The target is VapC, a ribonuclease from Actinomycetes. The site considered here is a largely helical surface that mixes hydrophobic side chains with polar and charged ones, and the binder is a nanobody of 119 residues.

Target sequence: MIYLLDTSGLVRLLRDPKLQSAWHDAIDAGAIASCYVQRTEFLYNARNRREYDEIAEMFSDLYPDAAVPKNAGRWVSAVQHRMAQAGEHRRASAVHLVIAATAAHHGLTVLHDDADYSTVARHASDLNEHNIHDVV

Starting nanobody: EVQLVESGGGLVQPGRSLTLSCAASGFTSSINFMGWYRQAPGKQRELVAAIVIIFEVYADSVKGRFTISRDNAKNSIYLQMNSLRPEDTALYYCARLPRGSLFQPPAYWGQGTQVTVSS

Predicted starting complex, target first:
Amino acid sequence: MIYLLDTSGLVRLLRDPKLQSAWHDAIDAGAIASCYVQRTEFLYNARNRREYDEIAEMFSDLYPDAAVPKNAGRWVSAVQHRMAQAGEHRRASAVHLVIAATAAHHGLTVLHDDADYSTVARHASDLNEHNIHDVV
Amino acid sequence: EVQLVESGGGLVQPGRSLTLSCAASGFTSSINFMGWYRQAPGKQRELVAAIVIIFEVYADSVKGRFTISRDNAKNSIYLQMNSLRPEDTALYYCARLPRGSLFQPPAYWGQGTQVTVSS
């Protein structure tokens, strides 16, 4: 696993055929993980049971699990406190910070289309982030 | 038995509109991974529009002019084609996408409905 998926990145993959094609090999190799907080956030958007089951199956098939660490709260609190000292703590939601903590813990790069991850990374030297439009 | 049946094709003048319909049967009742493809003479089939789980996706050439929609009660998808151009002339196919992957070819196709845009 190389990347940890943010919902903003997933939305781009589902809506943009060029991005899906560009990231196809990484998806097929299981290089893009997901964590349960991000999956729960996205599954909230399912309009009925059938959509829910299809989205859950997509995650199971394509995006291997990365476990949220038991000590994520310590990392989240430290980073948010540094952000508050710079007046920026409102730039990242709780979900952003938990995904970031999970990525930092596993040495994964957050794959996103949300500039707020750049803001978090300025306050966390162990966090790497990658905008999904910057295809490697 | 899995069937996809298209209808609504025809001959129209440039700038006019058509609505295509596709009725799906024999599936497990999900239309969340269905779409429209087209094939002009001498060309390969290309994606026009698709429903991918909760999103609608469009080829760049049709964005703003075409709209895909669905009716889960009728197991049907539709393609509203506005501001038609001669380059939209093609055989239009309804297809089922494998798990929302736009990269892989669909496993199931309809027979196609012809759209001709000509003066």

All structures and binding outcomes here are predictions, with no experimental measurements behind them. Residues are numbered sequentially along each chain, not by an antibody scheme. Mutations are always in the binder, and each mutant is made from and compared with the incumbent, the best design so far. The starting nanobody has no reliably modelled position on the target.

What is the impact of F33→K in CDR1 and I54→D in CDR2 on binding strength? Predicted binding strength decreases. Both mutations exchange a hydrophobic side chain for a charge, but neither design can be placed with confidence, so no particular contact explains the drop. The starting design stays.

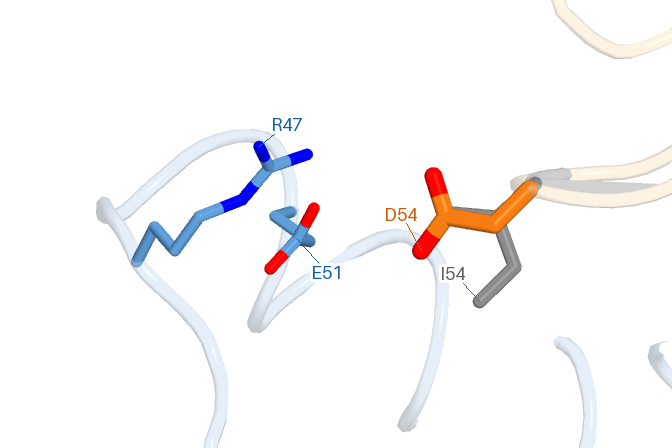
I54→D near target R47 and E51, with the old binder laid onto the new pose; in close-ups the old side chain is gray, the new one orange and the target's residues blue. Here and below, any dashes link polar atoms that lie close in one sampled model; the text counts only contacts that most of the models share.

How would S29→L in CDR1 and F103→R in CDR3 change the interaction with the target? They are predicted to weaken it. One loop gains a hydrophobic group while the other trades a ring for a positive charge. The binding geometry remains uncertain, and both mutations are dropped.

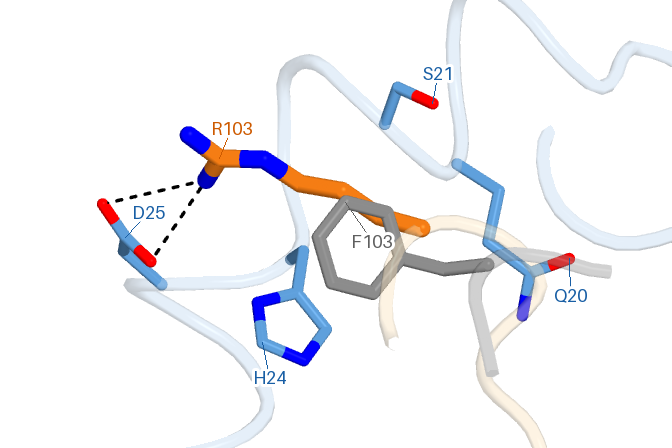
F103→R, shown with target Q20, S21, H24 and D25.

Are F33→R in CDR1 and E56→H in CDR2 bad news for binding? Yes, the prediction is unfavorable. The pair removes an aromatic ring and an acid, making the binder more positive. A basic residue at binder position 33 has now appeared in two losing mutants, though never alone and never with contacts that can be trusted.

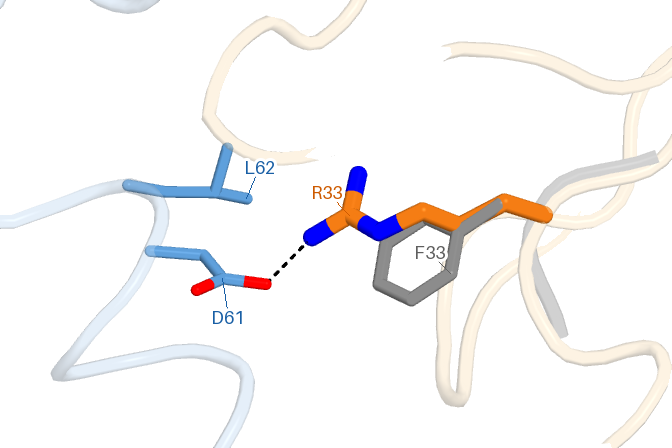
F33→R beside target D61 and L62, with the old binder superimposed on the new pose.

What do I53→W in CDR2 and F103→L in CDR3 do to binding strength? Computed binding strength falls. The first side chain grows much bulkier, while the second stays hydrophobic but loses its ring. Without a dependable model of the complex, the cause remains open.

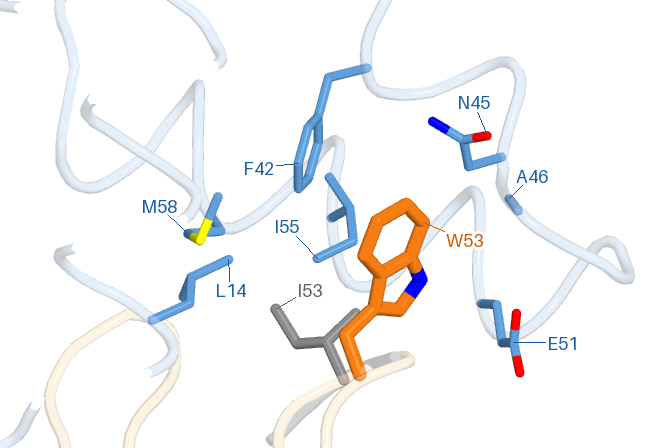
I53→W among target L14, F42, I55 and M58.

How would V57→D in CDR2 and F103→P in CDR3 alter the interaction? They would be expected to weaken it. Aspartate puts a charge in place of a small hydrophobic group, and proline restricts the backbone. Either could be costly, but this mutant also lacks a well-defined placement.

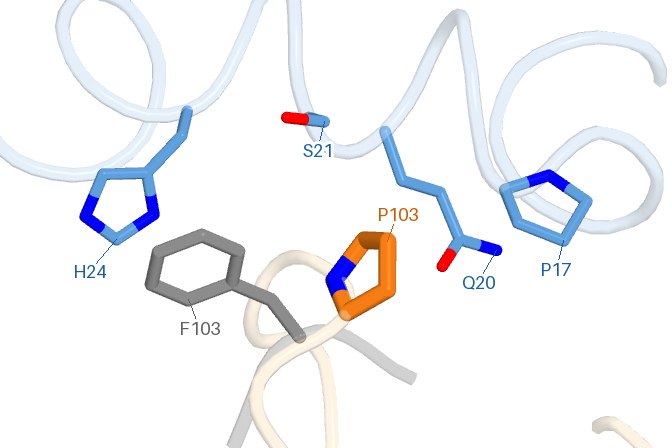
F103→P, shown with target P17, Q20, S21 and H24.

Is it bad news to combine V57→L in CDR2 with S101→N in CDR3? Yes, predicted binding is weaker. These are conservative mutations, each adding a little size while keeping its hydrophobic or polar character. No reliable contacts are available to explain the result, and the starting design is still the incumbent.

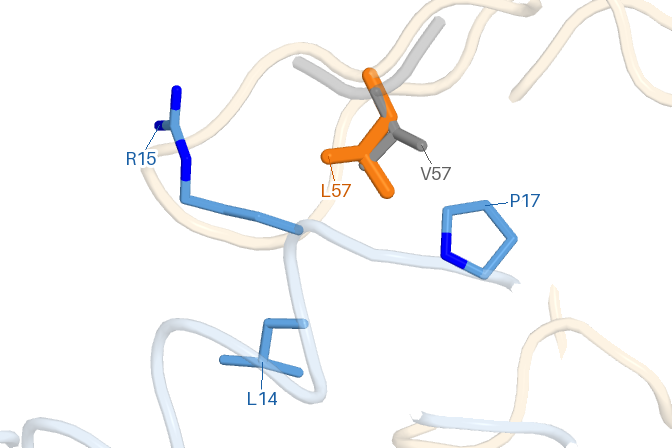
V57→L near target L14, R15 and P17.

What effect do I53→L in CDR2 and S101→Q in CDR3 have on binding strength? Predicted binding strength increases, and the nanobody now takes up a defined position. Binder L53 rests against target F42 and I55, a hydrophobic patch suited to leucine. Binder Q101 hydrogen-bonds to target D28 and lies against target L62.

Leucine's different branching may fit the patch better, and glutamine reaches farther than serine, but their contributions cannot be separated. Both are carried forward.

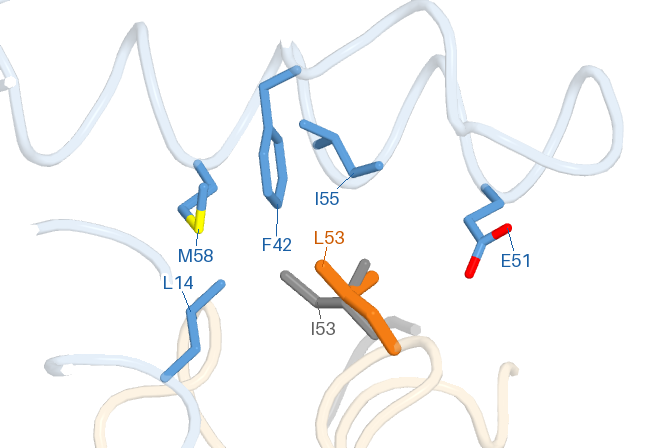
I53→L among target L14, F42, E51, I55 and M58.

How would V52→Y in CDR2 and F103→K in CDR3 change the interaction? They are predicted to weaken it greatly. In the incumbent, binder V52 touches target L14, and binder F103 lies against target P17 and S21. The mutant can no longer be placed reliably. Tyrosine may crowd the first contact, or lysine may be a poor substitute for the ring at the second. Neither is kept.

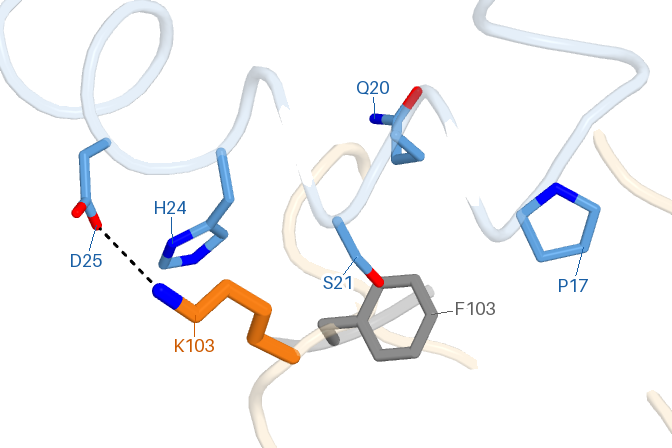
F103→K, shown with target P17, Q20, S21, H24 and D25.

Do F55→Y in CDR2 and L102→S in CDR3 spell trouble for binding? No, they are very good news, with a large predicted gain. Binder Y55 keeps the phenylalanine's contacts with target L14 and R15 and also reaches V11. Binder S102 gives up leucine's packing against target P17 and Q20 but retains the backbone hydrogen bond to Q20, which suggests that the larger side chain is dispensable.

Elsewhere, binder N32 meets target E51, and binder Q101 gains a hydrogen bond to target H24 and contact with I27. Binder D60 loses its salt bridge to target K18, and binder R99 its packing against target D61 and L62. The gain may come from either mutation or from this wider adjustment, and both join the incumbent.

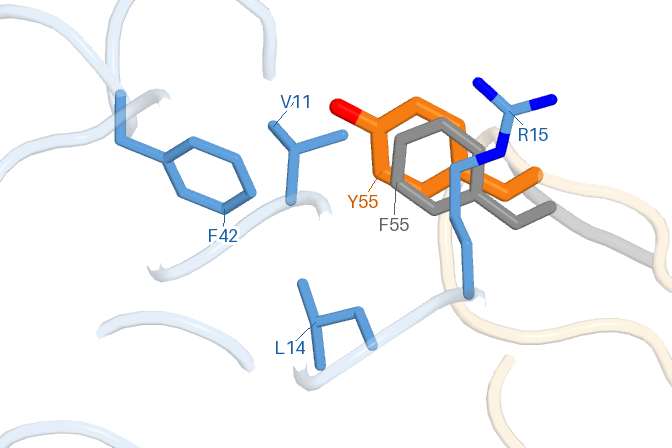
F55→Y beside target V11, L14, R15 and F42.

What is the impact of F103→P alone, in CDR3 of this incumbent? Modelled binding strength drops sharply. Binder F103 lies along target R15, D16, P17 and Q20, and its backbone hydrogen-bonds to Q20. With proline, the binder's position becomes uncertain. Proline lacks both the broad ring and a backbone NH, so it plausibly sacrifices packing while disturbing the loop. Phenylalanine stays.

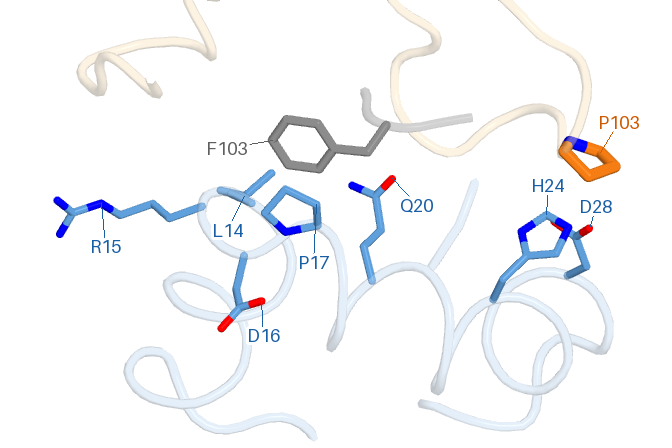
F103→P near target R15, D16, P17 and Q20, with the mutant laid onto the earlier design's pose.

How would I54→M in CDR2 affect the interaction? It is predicted to strengthen it. The isoleucine leans on target R47, whereas methionine settles against target F42 and N45, and the backbone hydrogen bond to target E51 survives. A flexible, unbranched side chain probably reaches the aromatic surface more easily, extending the hydrophobic contact made by binder L53. This mutant becomes the incumbent.

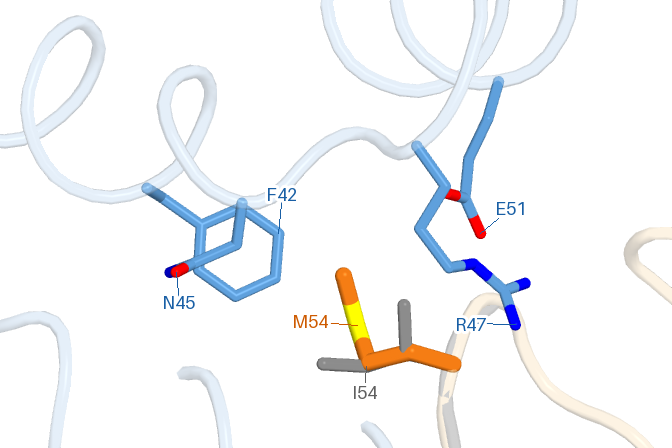
I54→M with target F42, N45, R47 and E51.

Are L53→Y and Y55→M, both in CDR2, bad news for binding? Yes, predicted binding is far weaker. In the incumbent, binder L53 nestles among target L14, F42 and I55, while binder Y55 covers target V11, L14 and R15. The mutant has no trustworthy placement. A bulky, polar-tipped ring may not fit where leucine does, and methionine may not replace a flat ring, but the pair leaves the blame unresolved.

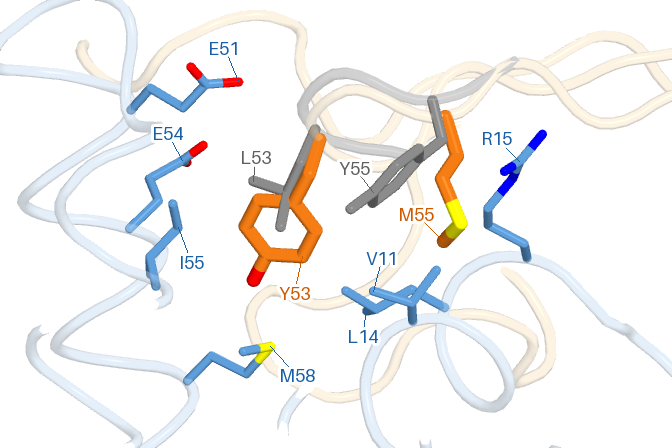
L53→Y and Y55→M near target V11, L14, R15 and I55, with the mutant superimposed on the earlier design's pose.

What does R99→Y in CDR3 do to binding strength? Predicted binding strength falls steeply. Binder R99 runs along target E54, E57 and M58 and forms salt bridges with target E57 and D61. Tyrosine still touches M58 and hydrogen-bonds to both of those acids, but it carries no charge.

Binder G100 gains a backbone hydrogen bond to target Q20, while binder F33 loses target E54 and binder Q101 loses target H24 and I27. The likely lesson is that neutral hydrogen bonds do not replace arginine's charge pairing on this acidic helix. Arginine stays.

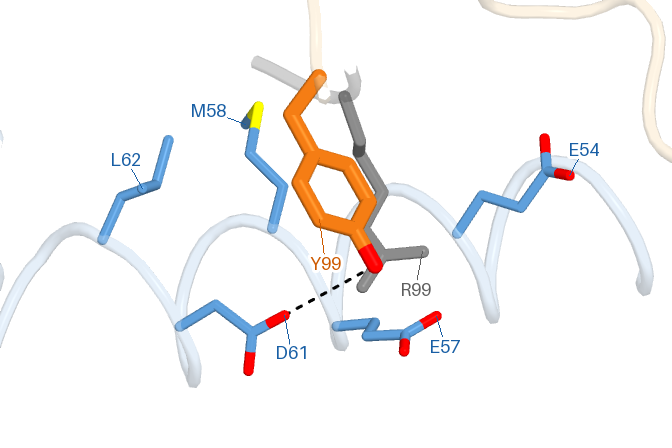
R99→Y beside target E54, E57, M58, D61 and L62.

How would R96→G and R99→K, both in CDR3, change the interaction? They are expected to weaken it severely. Binder R96 forms a salt bridge with target E54, whereas glycine makes no lasting contact. Binder K99 keeps a positive charge but only grazes target E57, without arginine's salt bridges.

The nanobody also shifts: its L53 leaves target F42 and meets target E54 and M58. Charge alone may be insufficient at binder position 99, although the simultaneous loss of R96 prevents a clean comparison.

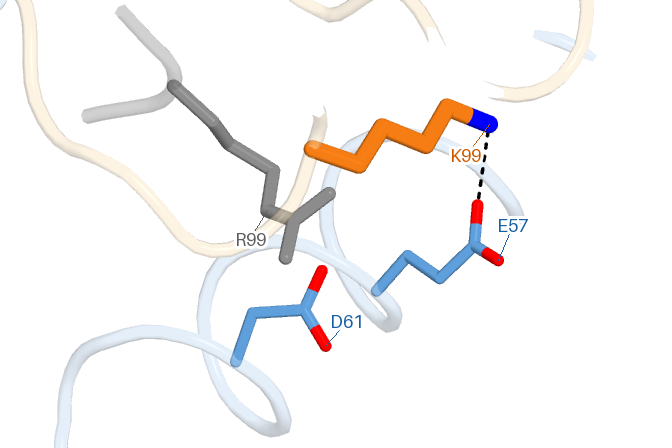
R99→K near target E57 and D61, with the old binder laid onto the new pose.

Is pairing Y55→L with V57→Y in CDR2 bad news? Yes, computed binding is much weaker. Binder L55 still touches target V11, L14 and R15. At binder position 57, tyrosine keeps valine's contact with target P17 but loses R15. Binder E56 gains a backbone hydrogen bond to target R15, and binder Q101 parts from target I27. These modest changes do not explain so large a loss, and the incumbent stands.

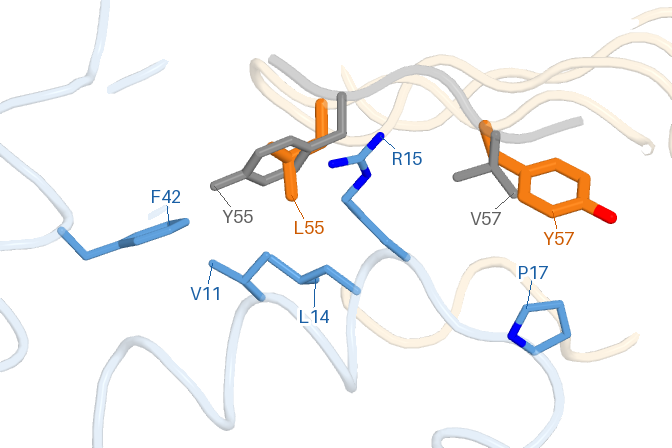
Y55→L and V57→Y with target V11, L14, R15, P17 and F42.

What is the effect of R99→Y and Q101→S, both in CDR3? Predicted binding strength decreases greatly. Binder Y99 retains only the contact with target M58, without the salt bridges. Binder Q101 hydrogen-bonds to target H24 and D28 and rests on I27, whereas serine merely brushes target L62, probably being too short to do the same job. Binder F103 also loses target R15 and D16. Since R99→Y is already very costly alone, serine's share is unknown.

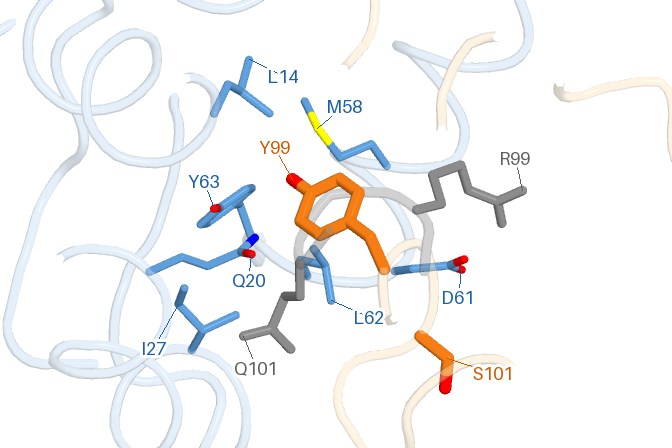
R99→Y and Q101→S near target Q20, I27, M58, D61 and L62.

How would R99→S and F103→Y in CDR3 alter the interaction? In the model, they weaken it greatly. Serine gives up the salt bridges to target E57 and D61 and scarcely reaches target L62. The ring at binder position 103 leaves target R15, D16 and P17 to lie along Q20, S21 and H24, hydrogen-bonding to the histidine. Binder Q101 loses its own bond to that histidine, and binder L53 loses target F42. New contacts, such as binder S102 against target P17, apparently do not compensate.

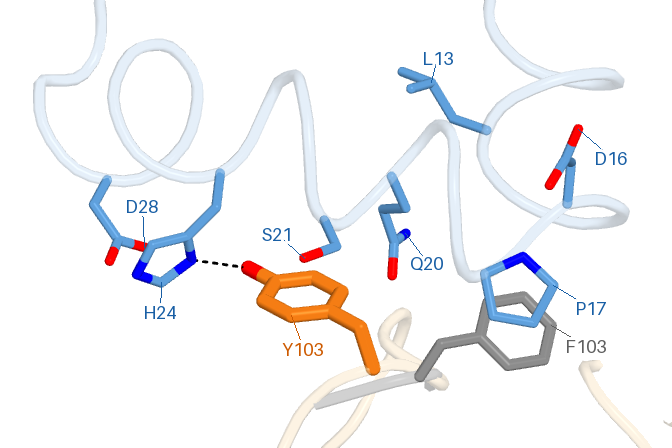
F103→Y in the double mutant, with target D16, P17, Q20, S21 and H24.

Is F103→Y by itself bad news for binding? Yes, predicted binding weakens, though less than when R99→S accompanies it. This CDR3 ring again trades target R15, D16 and P17 for S21 and H24, keeping Q20 and now hydrogen-bonding to target D28. Binder Q101 again loses its bond to target H24, and binder F33 loses target E54. The added hydroxyl seems to favor a different ring position at the expense of existing contacts, so the mutation is not kept.

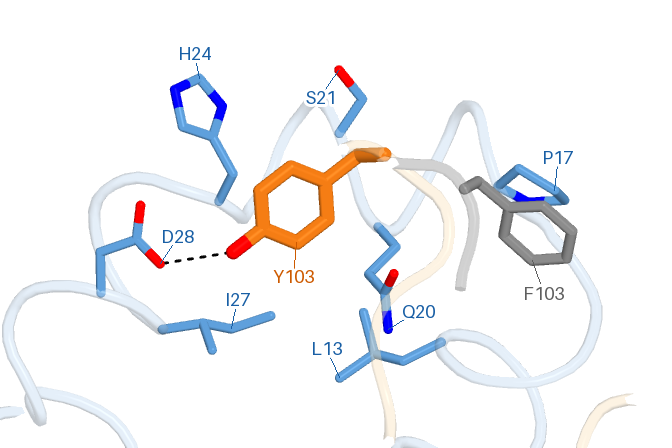
F103→Y alone, with target P17, Q20, S21, H24 and D28.

The best design overall carries I53→L, I54→M, F55→Y, S101→Q and L102→S. It is predicted to bind far better than the starting nanobody, with a confidently modelled interface.

Final nanobody: EVQLVESGGGLVQPGRSLTLSCAASGFTSSINFMGWYRQAPGKQRELVAAIVLMYEVYADSVKGRFTISRDNAKNSIYLQMNSLRPEDTALYYCARLPRGQSFQPPAYWGQGTQVTVSS

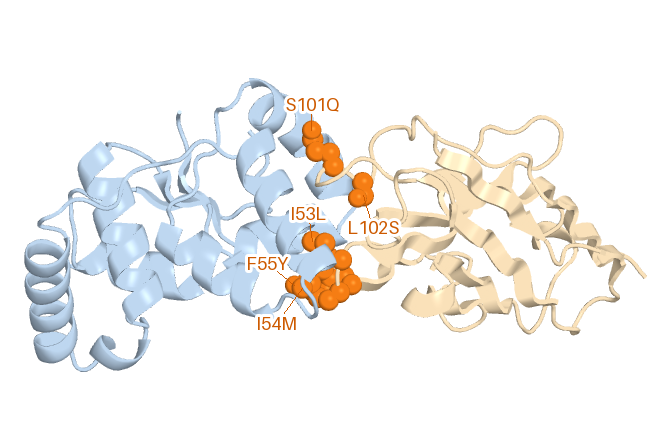
The whole final complex, with the target pale blue, the binder pale orange and the side chains that differ from the start as orange spheres.

The predictions favor a binder whose CDR2 covers the target's hydrophobic surface. Binder V52 and L53 meet target L14, with L53 also reaching target F42 and I55. A flexible methionine at binder position 54 lies against target F42 and N45, and tyrosine at 55 spans target V11, L14 and R15. Only methionine's benefit is shown in isolation, since the other retained mutations arrive in pairs.

Around that patch, the predictions favor complementary charges and hydrogen bonds. Binder R96 pairs with target E54, which also takes hydrogen bonds from binder S30 and N32, and binder R99 pairs with target E57 and D61. Glutamine at binder position 101 reaches target H24 and D28, a small serine suffices at 102, and phenylalanine at 103 lies along target R15, D16, P17 and Q20.

The clearest things to avoid are giving up the arginine at binder position 99 and putting proline or tyrosine at 103. Paired mutations also caution, less decisively, against large aromatic residues at 52, 53 or 57 and against removing the ring at 55. On this target, a new hydrogen bond is not expected to help if it comes at the cost of salt bridges or well-placed packing.